Mutating a minibinder against a Nitrososphaerota universal stress protein

A tyrosine on a largely hydrophobic helix near the target's N-terminus was the landmark of this site, with side chains from two binder helices gathered around it. The target was a universal stress protein from Nitrososphaerota, possibly just one domain of it, and the binder was an 87-residue minibinder. Every structure and every effect on binding described here was computed, not measured.

Target sequence: MLIKFSLVITLIYFLSINYRYYIMEKIKTILVPMDGSKNSFKALTKAIFLAKKCNSSITALFVLHTAFDNPNMIYIPQTQNELKKVEKFLATAKTQVTKNSIKFKKEIVFGHEAKEIIDFAQKGKFDLIVIGARGRGTIKQMLLGSVSNTIVHSSQVPVLVIK

Starting binder sequence: SEEDEEDKEMFKKKNKLIEALIKEARKLLEEADDLSDEEKEEYEKVVDDAEANFKKGAKFVKMFLDGDDDDDDDDDIFELLIDYLSN

Predicted starting complex, target first:
């Protein structure tokens, strides 16, 4: 009796292993939109944990918000100062990711945050977007910032929101 | 895609097989004459744990296969995924 029961239980778990490995193979390229806030680094930390489990790579993406999608904006002194701050926090992100033996890329694009994130993830055929619930301008009582909310509702790429 | 549809059919068959095995495990306990009610209850917990583990995996596989834009399951999905992959 109990021998047969134990064999059935063992078989259930053995067959269930395939579900876990299937999920781990589906998460190979993770996009982490970052704005340098504590919430964006919290999202990065969670992405690192996933990448370790799934043997994934991480790409950090910063969107420089402009009213004009014009690359000549890079020559304005205010834009240069913002890019210096961005390079600093992306260097911190690189250190945290590579310390865990995870392949890291950084990317900087210009435009509207949610639109550029969605487009980048789809064009790059990313498996997953991991993003903080709130960004730099978001008050603590809000569940989602406007960028995160738009991505959750509009992205074709799966999205994990880190609260 | 054609590969995704093959995966859906494979996991649909696996789901039915695992569900049948869970039923068999519960039937074995129900029919056991040599177990006390206390022992049966303890072994039912073992079956419940196996079923819960299976259901978590099936949920995440479906999420990745179906590309679900329905937000019905938007509670702490990351924490659930982390717990699943950590065990």

That tyrosine was the target's Tyr19. The binder's first two helices lay along the target's N-terminal stretch, and an aspartate-rich loop led to a third helix, which reached the target's Phe49, Leu50 and C-terminal strand. All mutations were in the binder. Each mutant was made from, and compared with, the best design up to that point, which I call the reference.

1. Introduced into the starting design, methionine in place of Lys14 and phenylalanine in place of Met63 produced a predicted gain in binding. On the first helix, Met14 lay against the target's Asn18 and Tyr19, as the lysine had. On the second, Met63 had lacked a consistent partner, whereas Phe63 reached the target's Pro158 and Leu160. A ring covering that nonpolar patch was a plausible source of the gain, but neither mutation was tested alone. This mutant became the reference.

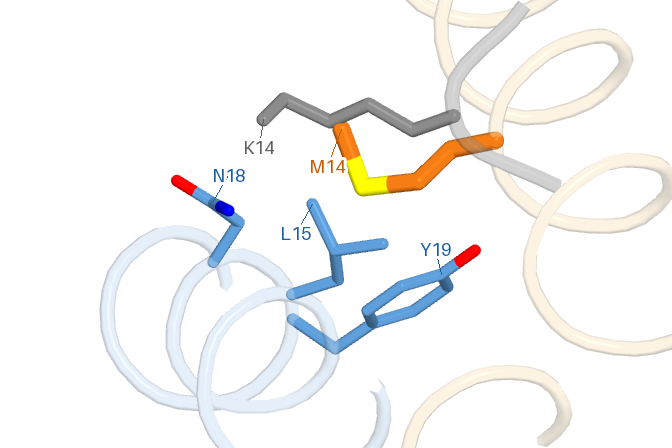
Methionine in place of Lys14 beside the target's Leu15, Asn18 and Tyr19, with the old side chain gray, the new one orange and target residues blue. Dashes in these pictures mark polar contacts in a single prediction; the text counts only contacts that most of the models share.

2. Predicted affinity following serine in place of Asp74 was maintained. This loop position traded a glancing contact with the target's Lys163 for packing against its Val161. The acidic side chain seemed dispensable, and the reference stayed as it was.

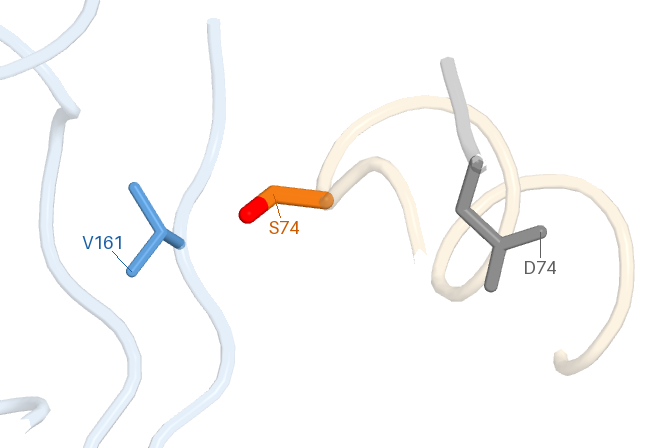
Serine in place of Asp74 near the target's Val161, with the old binder laid onto the new pose.

3. What was modeled next was proline in place of Asp70, and it appeared to leave binding unaffected. Neither side chain made lasting contact with the target from this part of the loop. Proline restricts the backbone, but that brought no evident advantage, and it was not kept at this stage.

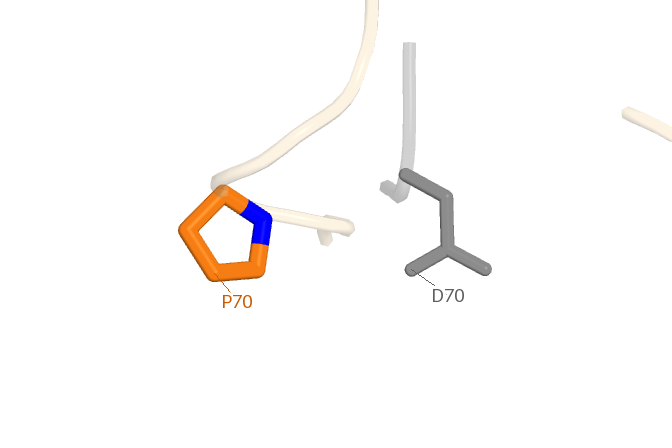
Proline in place of Asp70, with the old binder laid onto the new pose and no target residue close enough to draw.

4. Following glutamate in place of Asp34 and threonine in place of Ser86, computed binding was essentially unaltered. The first loop lost its faint contact with the target's Met1. At the end of the third helix, Thr86 only brushed the target's Arg20 and Lys53, giving up the serine's hydrogen bond to that lysine. These peripheral contacts apparently mattered little, and neither mutation was retained.

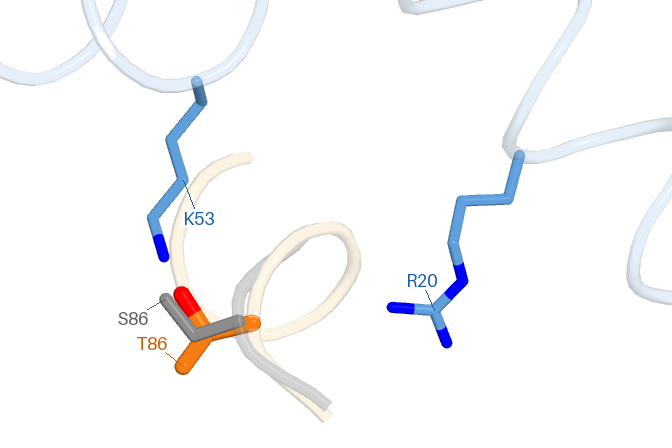
Threonine in place of Ser86, with the target's Arg20 and Lys53.

5. The binder with aspartate in place of Leu28 and methionine in place of Leu81 was predicted to grip the target less tightly. On the first helix, Leu28 had covered the target's Met1, Lys4 and Phe5, while Asp28 offered only a salt bridge to that lysine. On the third, Met81 met the target's Ile23 instead of its Leu50. The binder's Asp4 and Asp7 also lost their polar links to the target's Lys26 and Tyr22. An exposed salt bridge may have been poor payment for hydrophobic packing, though either mutation could have been responsible. Both were dropped.

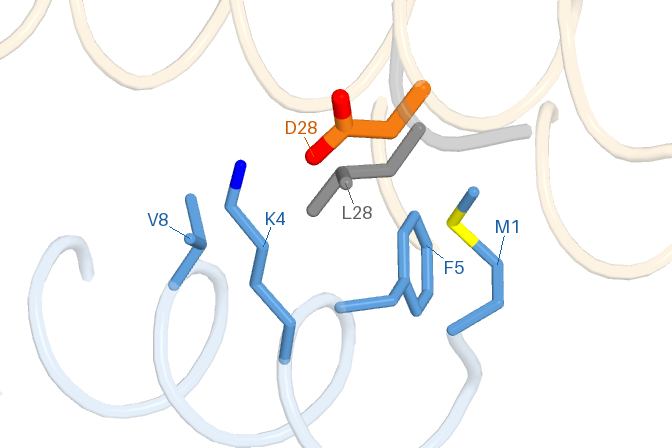
Aspartate in place of Leu28, with the target's Met1, Lys4, Phe5 and Val8.

6. The outcome of methionine in place of Leu28 and histidine in place of Tyr43 was no real change in predicted binding. Met28 still covered the target's Lys4 and Phe5, exchanging Met1 for Val8. On the second helix, His43 kept the tyrosine's contacts with the target's Leu2 and Phe5. Similar packing from different side chains probably explained the tie, which left the reference unchanged.

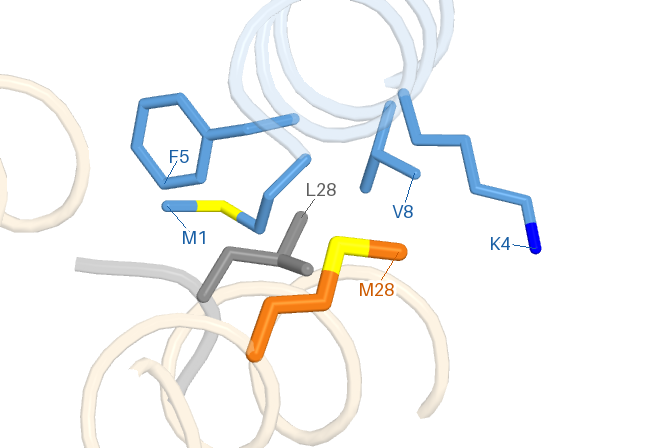
Methionine in place of Leu28, with the target's Met1, Lys4, Phe5 and Val8.

7. Introduced into the reference, leucine in place of Ile18 and glutamine in place of Glu31, both on the first helix, produced no net change in computed binding. Leu18 held on to the target's Leu15 and Tyr19 and added its Ile12, while position 31 stayed off the interface. Either aliphatic isomer seemed to suit this greasy surface, and the pair was not carried forward.

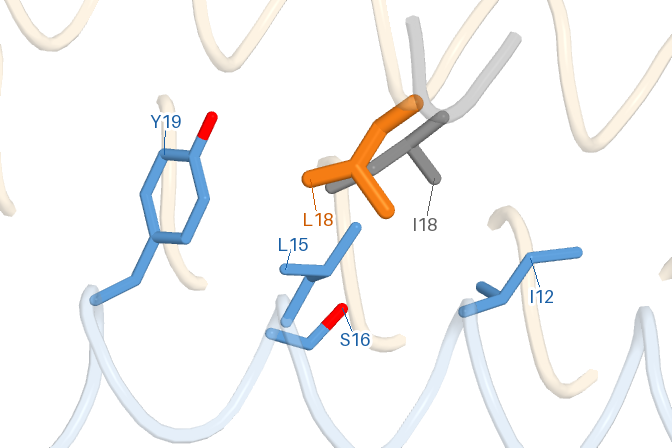
Leucine in place of Ile18, with the target's Ile12, Leu15, Ser16 and Tyr19.

8. Predicted affinity following glutamine in place of Gly57 decreased sharply. The glycine, on the second helix, had only grazed the target's Tyr19 and Ile23. Gln57 pressed against the target's Ser16 and Tyr19, and the binder's Ser86 lost its hydrogen bond to the target's Lys53. My inference is that glycine let the helices sit close together, leaving little room for a long polar side chain. The mutant was discarded.

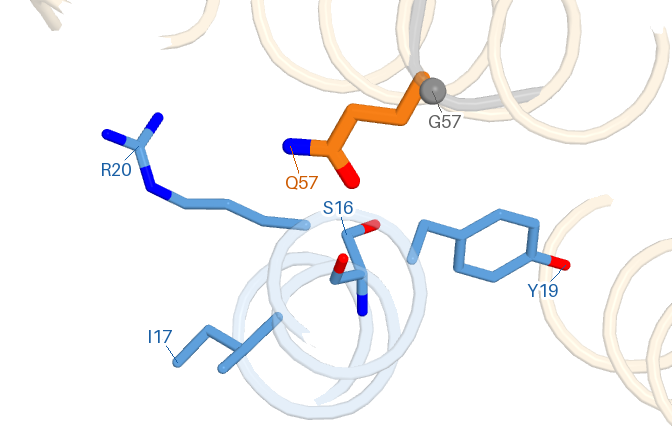
Glutamine in place of Gly57, with the target's Ser16, Ile17, Tyr19 and Arg20.

9. Tyrosine in place of Glu31 was modeled, and it appeared to leave binding unaffected. The glutamate had no regular partner, and even this large ring only skimmed the target's Met1. The position was probably too far out to matter, so the reference stood.

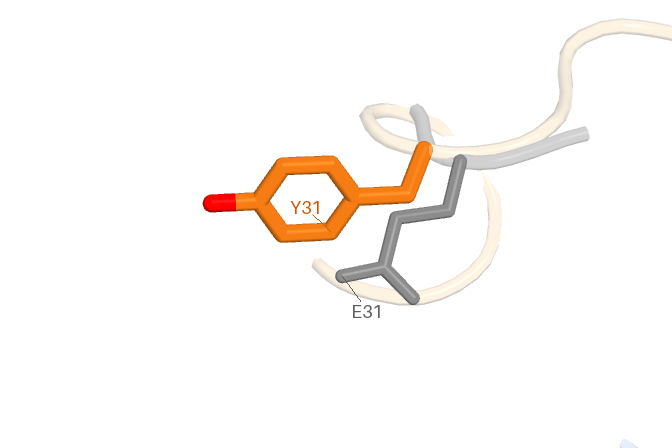
Tyrosine in place of Glu31, with no target residue close enough to draw.

10. Following leucine in place of Phe54, predicted binding was reduced. Leu54 still touched the target's Tyr19 from the second helix, and the binder's Asn15 gained packing there, but its Ala58 lost hold of that ring. The binder's Tyr84 and Leu85 also lost hydrogen bonds with the target's Arg20. The larger, flat phenylalanine may have seated this whole region better, and it stayed.

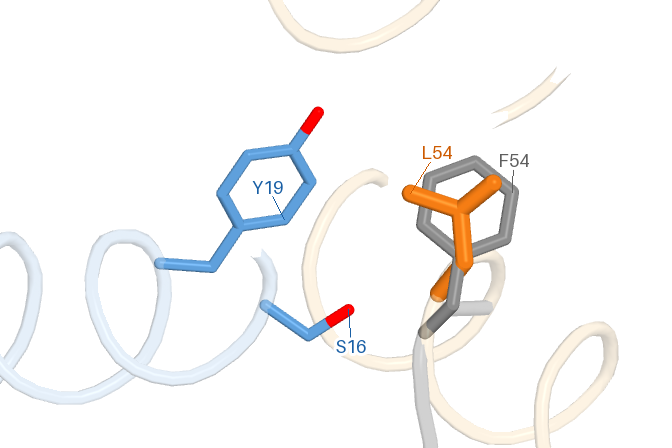
Leucine in place of Phe54, with the target's Ser16 and Tyr19.

11. The form with proline in place of Asp70 and methionine in place of Ile82 was predicted to grip the target more tightly. Pro70 again had no steady partner. On the third helix, Met82 kept the isoleucine's contacts with the target's Phe49 and Leu50 and extended to its Lys53. The binder's Phe64 gained the target's Lys26, although Tyr84 and Ser86 each gave up a hydrogen bond. Since the proline alone had been neutral, methionine was the likelier cause, perhaps because its flexible chain fitted this patch better. Both mutations entered the reference.

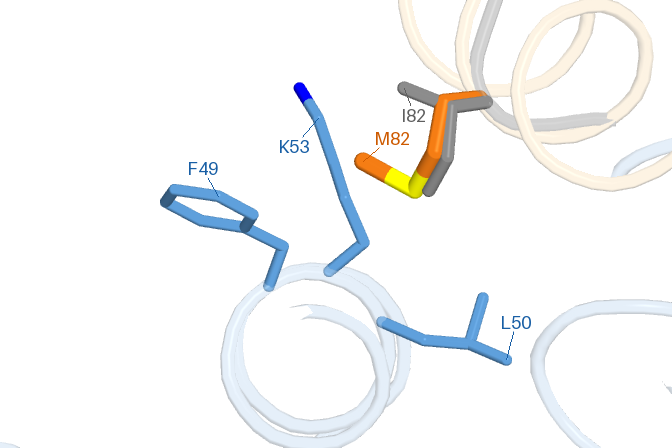
Methionine in place of Ile82, with the target's Phe49, Leu50 and Lys53.

12. The outcome of histidine in place of Leu29 and histidine in place of Phe60 was a predicted loss of binding. His29, on the first helix, still met the target's Phe5, and His60, on the second, its Ile23. However, the binder's Phe11 and Leu65 came off the target's Tyr22, and Met14 came off its Asn18. Polar rings may have been poor partners for those hydrophobic side chains, but the two effects could not be separated. Neither was kept.

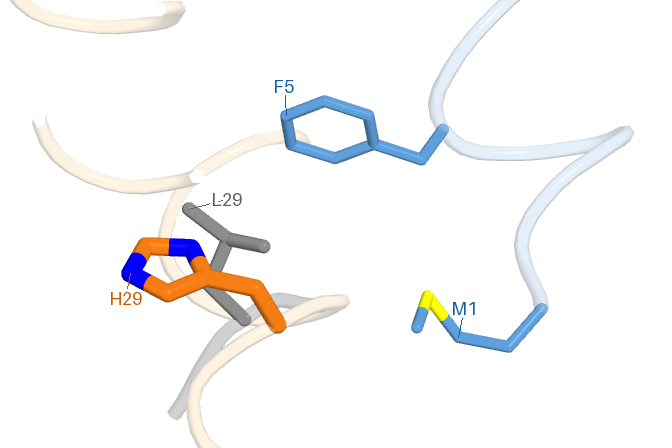
Histidine in place of Leu29, with the target's Met1 and Phe5.

13. Introduced into the reference, asparagine in place of Asp73 produced no net change in predicted binding. The loop lost a backbone hydrogen bond with the target's Lys163, while the binder's Pro70 settled against the target's His153. The loop seemed able to rearrange at little cost, and Asp73 remained.

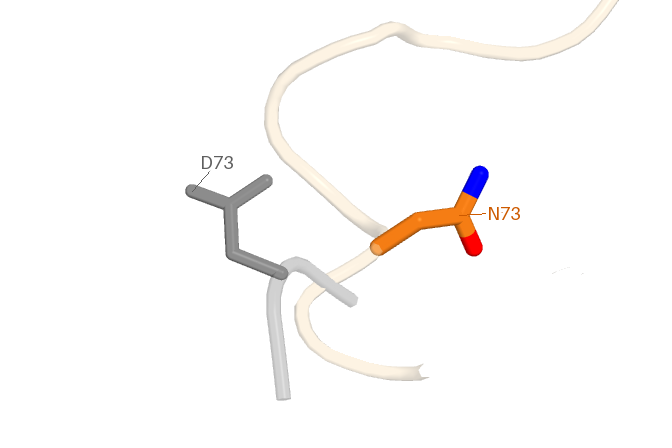
Asparagine in place of Asp73, with the old binder laid onto the new pose and no target residue close enough to draw.

14. Computed affinity following tryptophan in place of Phe64 decreased. From the second helix, the phenylalanine had touched the target's Ile23, Lys26, Ile27 and Pro158, and the tryptophan exchanged Ile23 for Asp127. Despite some new contacts elsewhere, the binder's Phe63 lost the target's Pro158, and its Ile77 lost the target's Leu160. The indole was probably too bulky, displacing its neighbors, and it was rejected.

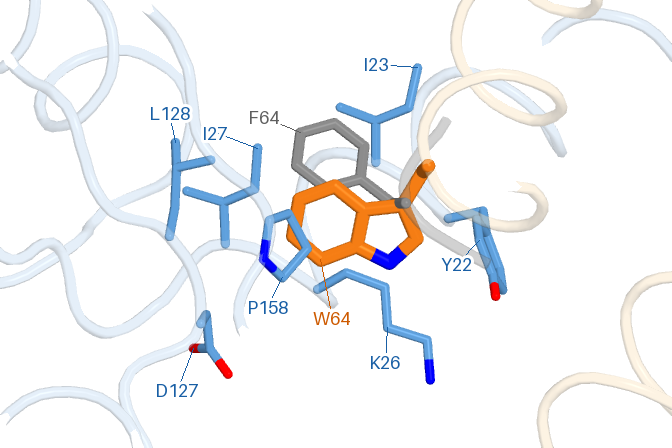
Tryptophan in place of Phe64, with target residues including Ile23, Lys26, Ile27, Asp127 and Pro158.

15. What was modeled here was arginine in place of Tyr43 with tyrosine in place of Leu81, and it appeared to impair binding. Arg43 kept the contacts with the target's Leu2 and Phe5, though it brought a charge to a nonpolar spot. Tyr81 lost the target's Leu50 without finding another steady partner, and the binder's Ile77 left the target's Leu160. Both replacements of Leu81 had now lost Leu50 and scored as weaker predicted binders, which was suggestive, but each came with a second mutation. The reference was unchanged.

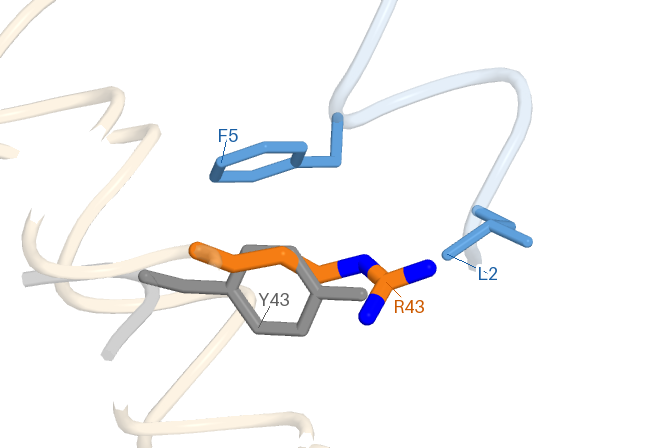
Arginine in place of Tyr43, with the target's Leu2 and Phe5.

16. Following leucine in place of Phe64, predicted binding was enhanced. Leu64 kept the target's Ile23, Lys26 and Ile27 but released its Pro158, while the binder's Phe63 gained the target's Leu128 and Val159. Taken with the tryptophan result, this suggested that a smaller residue at 64 left the neighboring ring room to settle against the target's strands. This mutant became the reference.

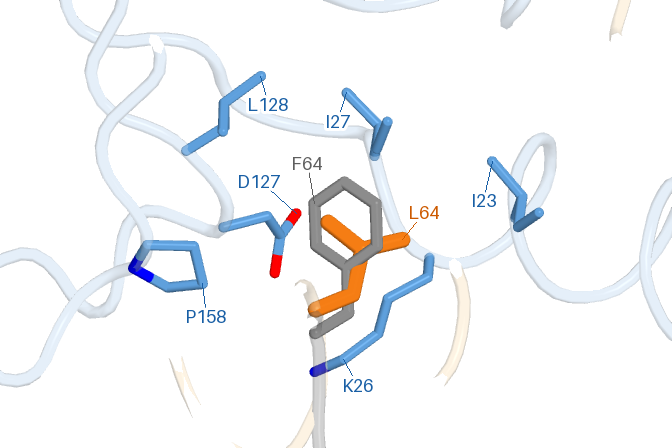
Leucine in place of Phe64, with target residues including Ile23, Lys26, Ile27, Leu128 and Pro158.

17. The binder with phenylalanine in place of Leu29 and isoleucine in place of Leu35 was predicted to grip the target just as tightly. Phe29 lay against the target's Phe5, as the leucine had, and Ile35, in the first loop, shifted from the target's Leu2 to its Met1. This end of the site seemed to accept varied hydrophobic shapes, and neither mutation was adopted.

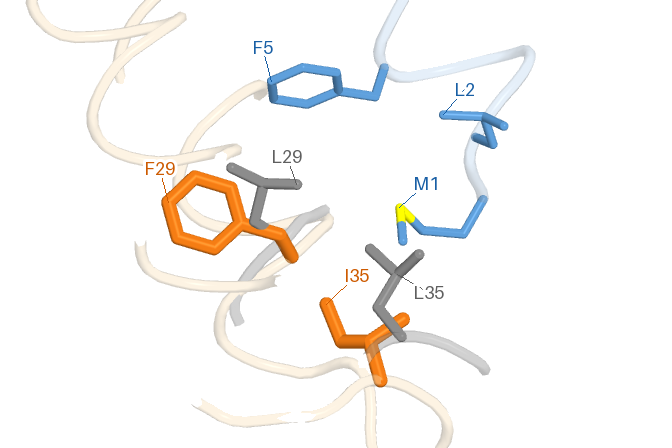
Phenylalanine in place of Leu29 and isoleucine in place of Leu35, with the target's Met1, Leu2 and Phe5.

18. The outcome of lysine in place of Leu21 and isoleucine in place of Ala58 was no real change in computed binding. On the first helix, Lys21 kept the target's Leu11 and Ile12, presumably through its hydrocarbon stem, and the binder's Glu24 took over contact with the target's Val8. On the second, Ile58 touched the target's Tyr19 more lightly than alanine had, a change without apparent net cost. The pair was not retained.

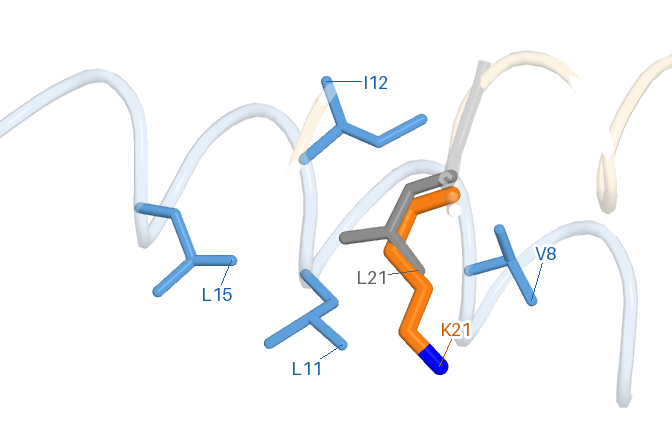
Lysine in place of Leu21, with the target's Val8, Leu11, Ile12 and Leu15.

The best design overall was mutant 16, which carried Met14, Phe63, Leu64, Pro70 and Met82. It was predicted to bind far better than the starting design, with a confidently modeled interface.

Final binder sequence: SEEDEEDKEMFKKMNKLIEALIKEARKLLEEADDLSDEEKEEYEKVVDDAEANFKKGAKFVKFLLDGDDPDDDDDDIFELLMDYLSN

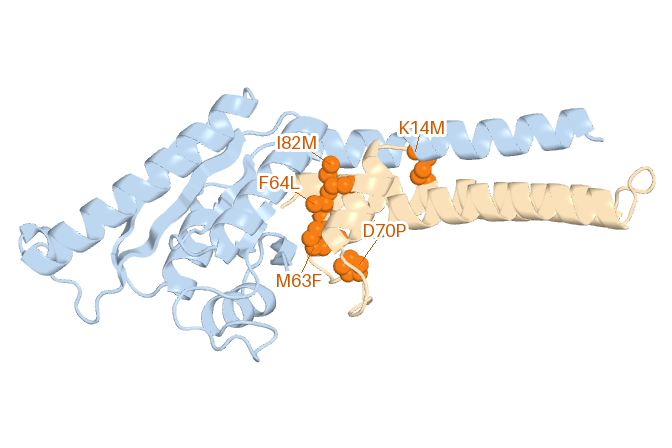
The whole final complex, with the target pale blue, the binder pale orange and side chains that differ from the start as orange spheres.

For this target, the predictions favored a long, closely fitted hydrophobic surface. Around the target's Tyr19, that meant the binder's Phe11, Met14, Ile18 and Val61, a hydrogen bond from Asn15, phenylalanine over leucine at 54, and glycine at 57. Near the target's Phe5, nonpolar residues at binder positions 28 and 29 served well, with latitude in shape. The binder's Phe63 covered the target's Leu128, Pro158 and Val159 alongside a modest leucine at 64, while its Leu81 and Met82 met the target's Leu50. Salt bridges to the target's Lys4, Lys26 and Lys46 lined the edges.

The predictions argued against a long side chain at binder position 57 and extra bulk at 64. Less certainly, because these came in pairs, they disfavored aspartate at 28, histidines at 29 and 60, arginine at 43, and replacing Leu81. Position 31 and the tested positions in the acidic loop made little predicted difference.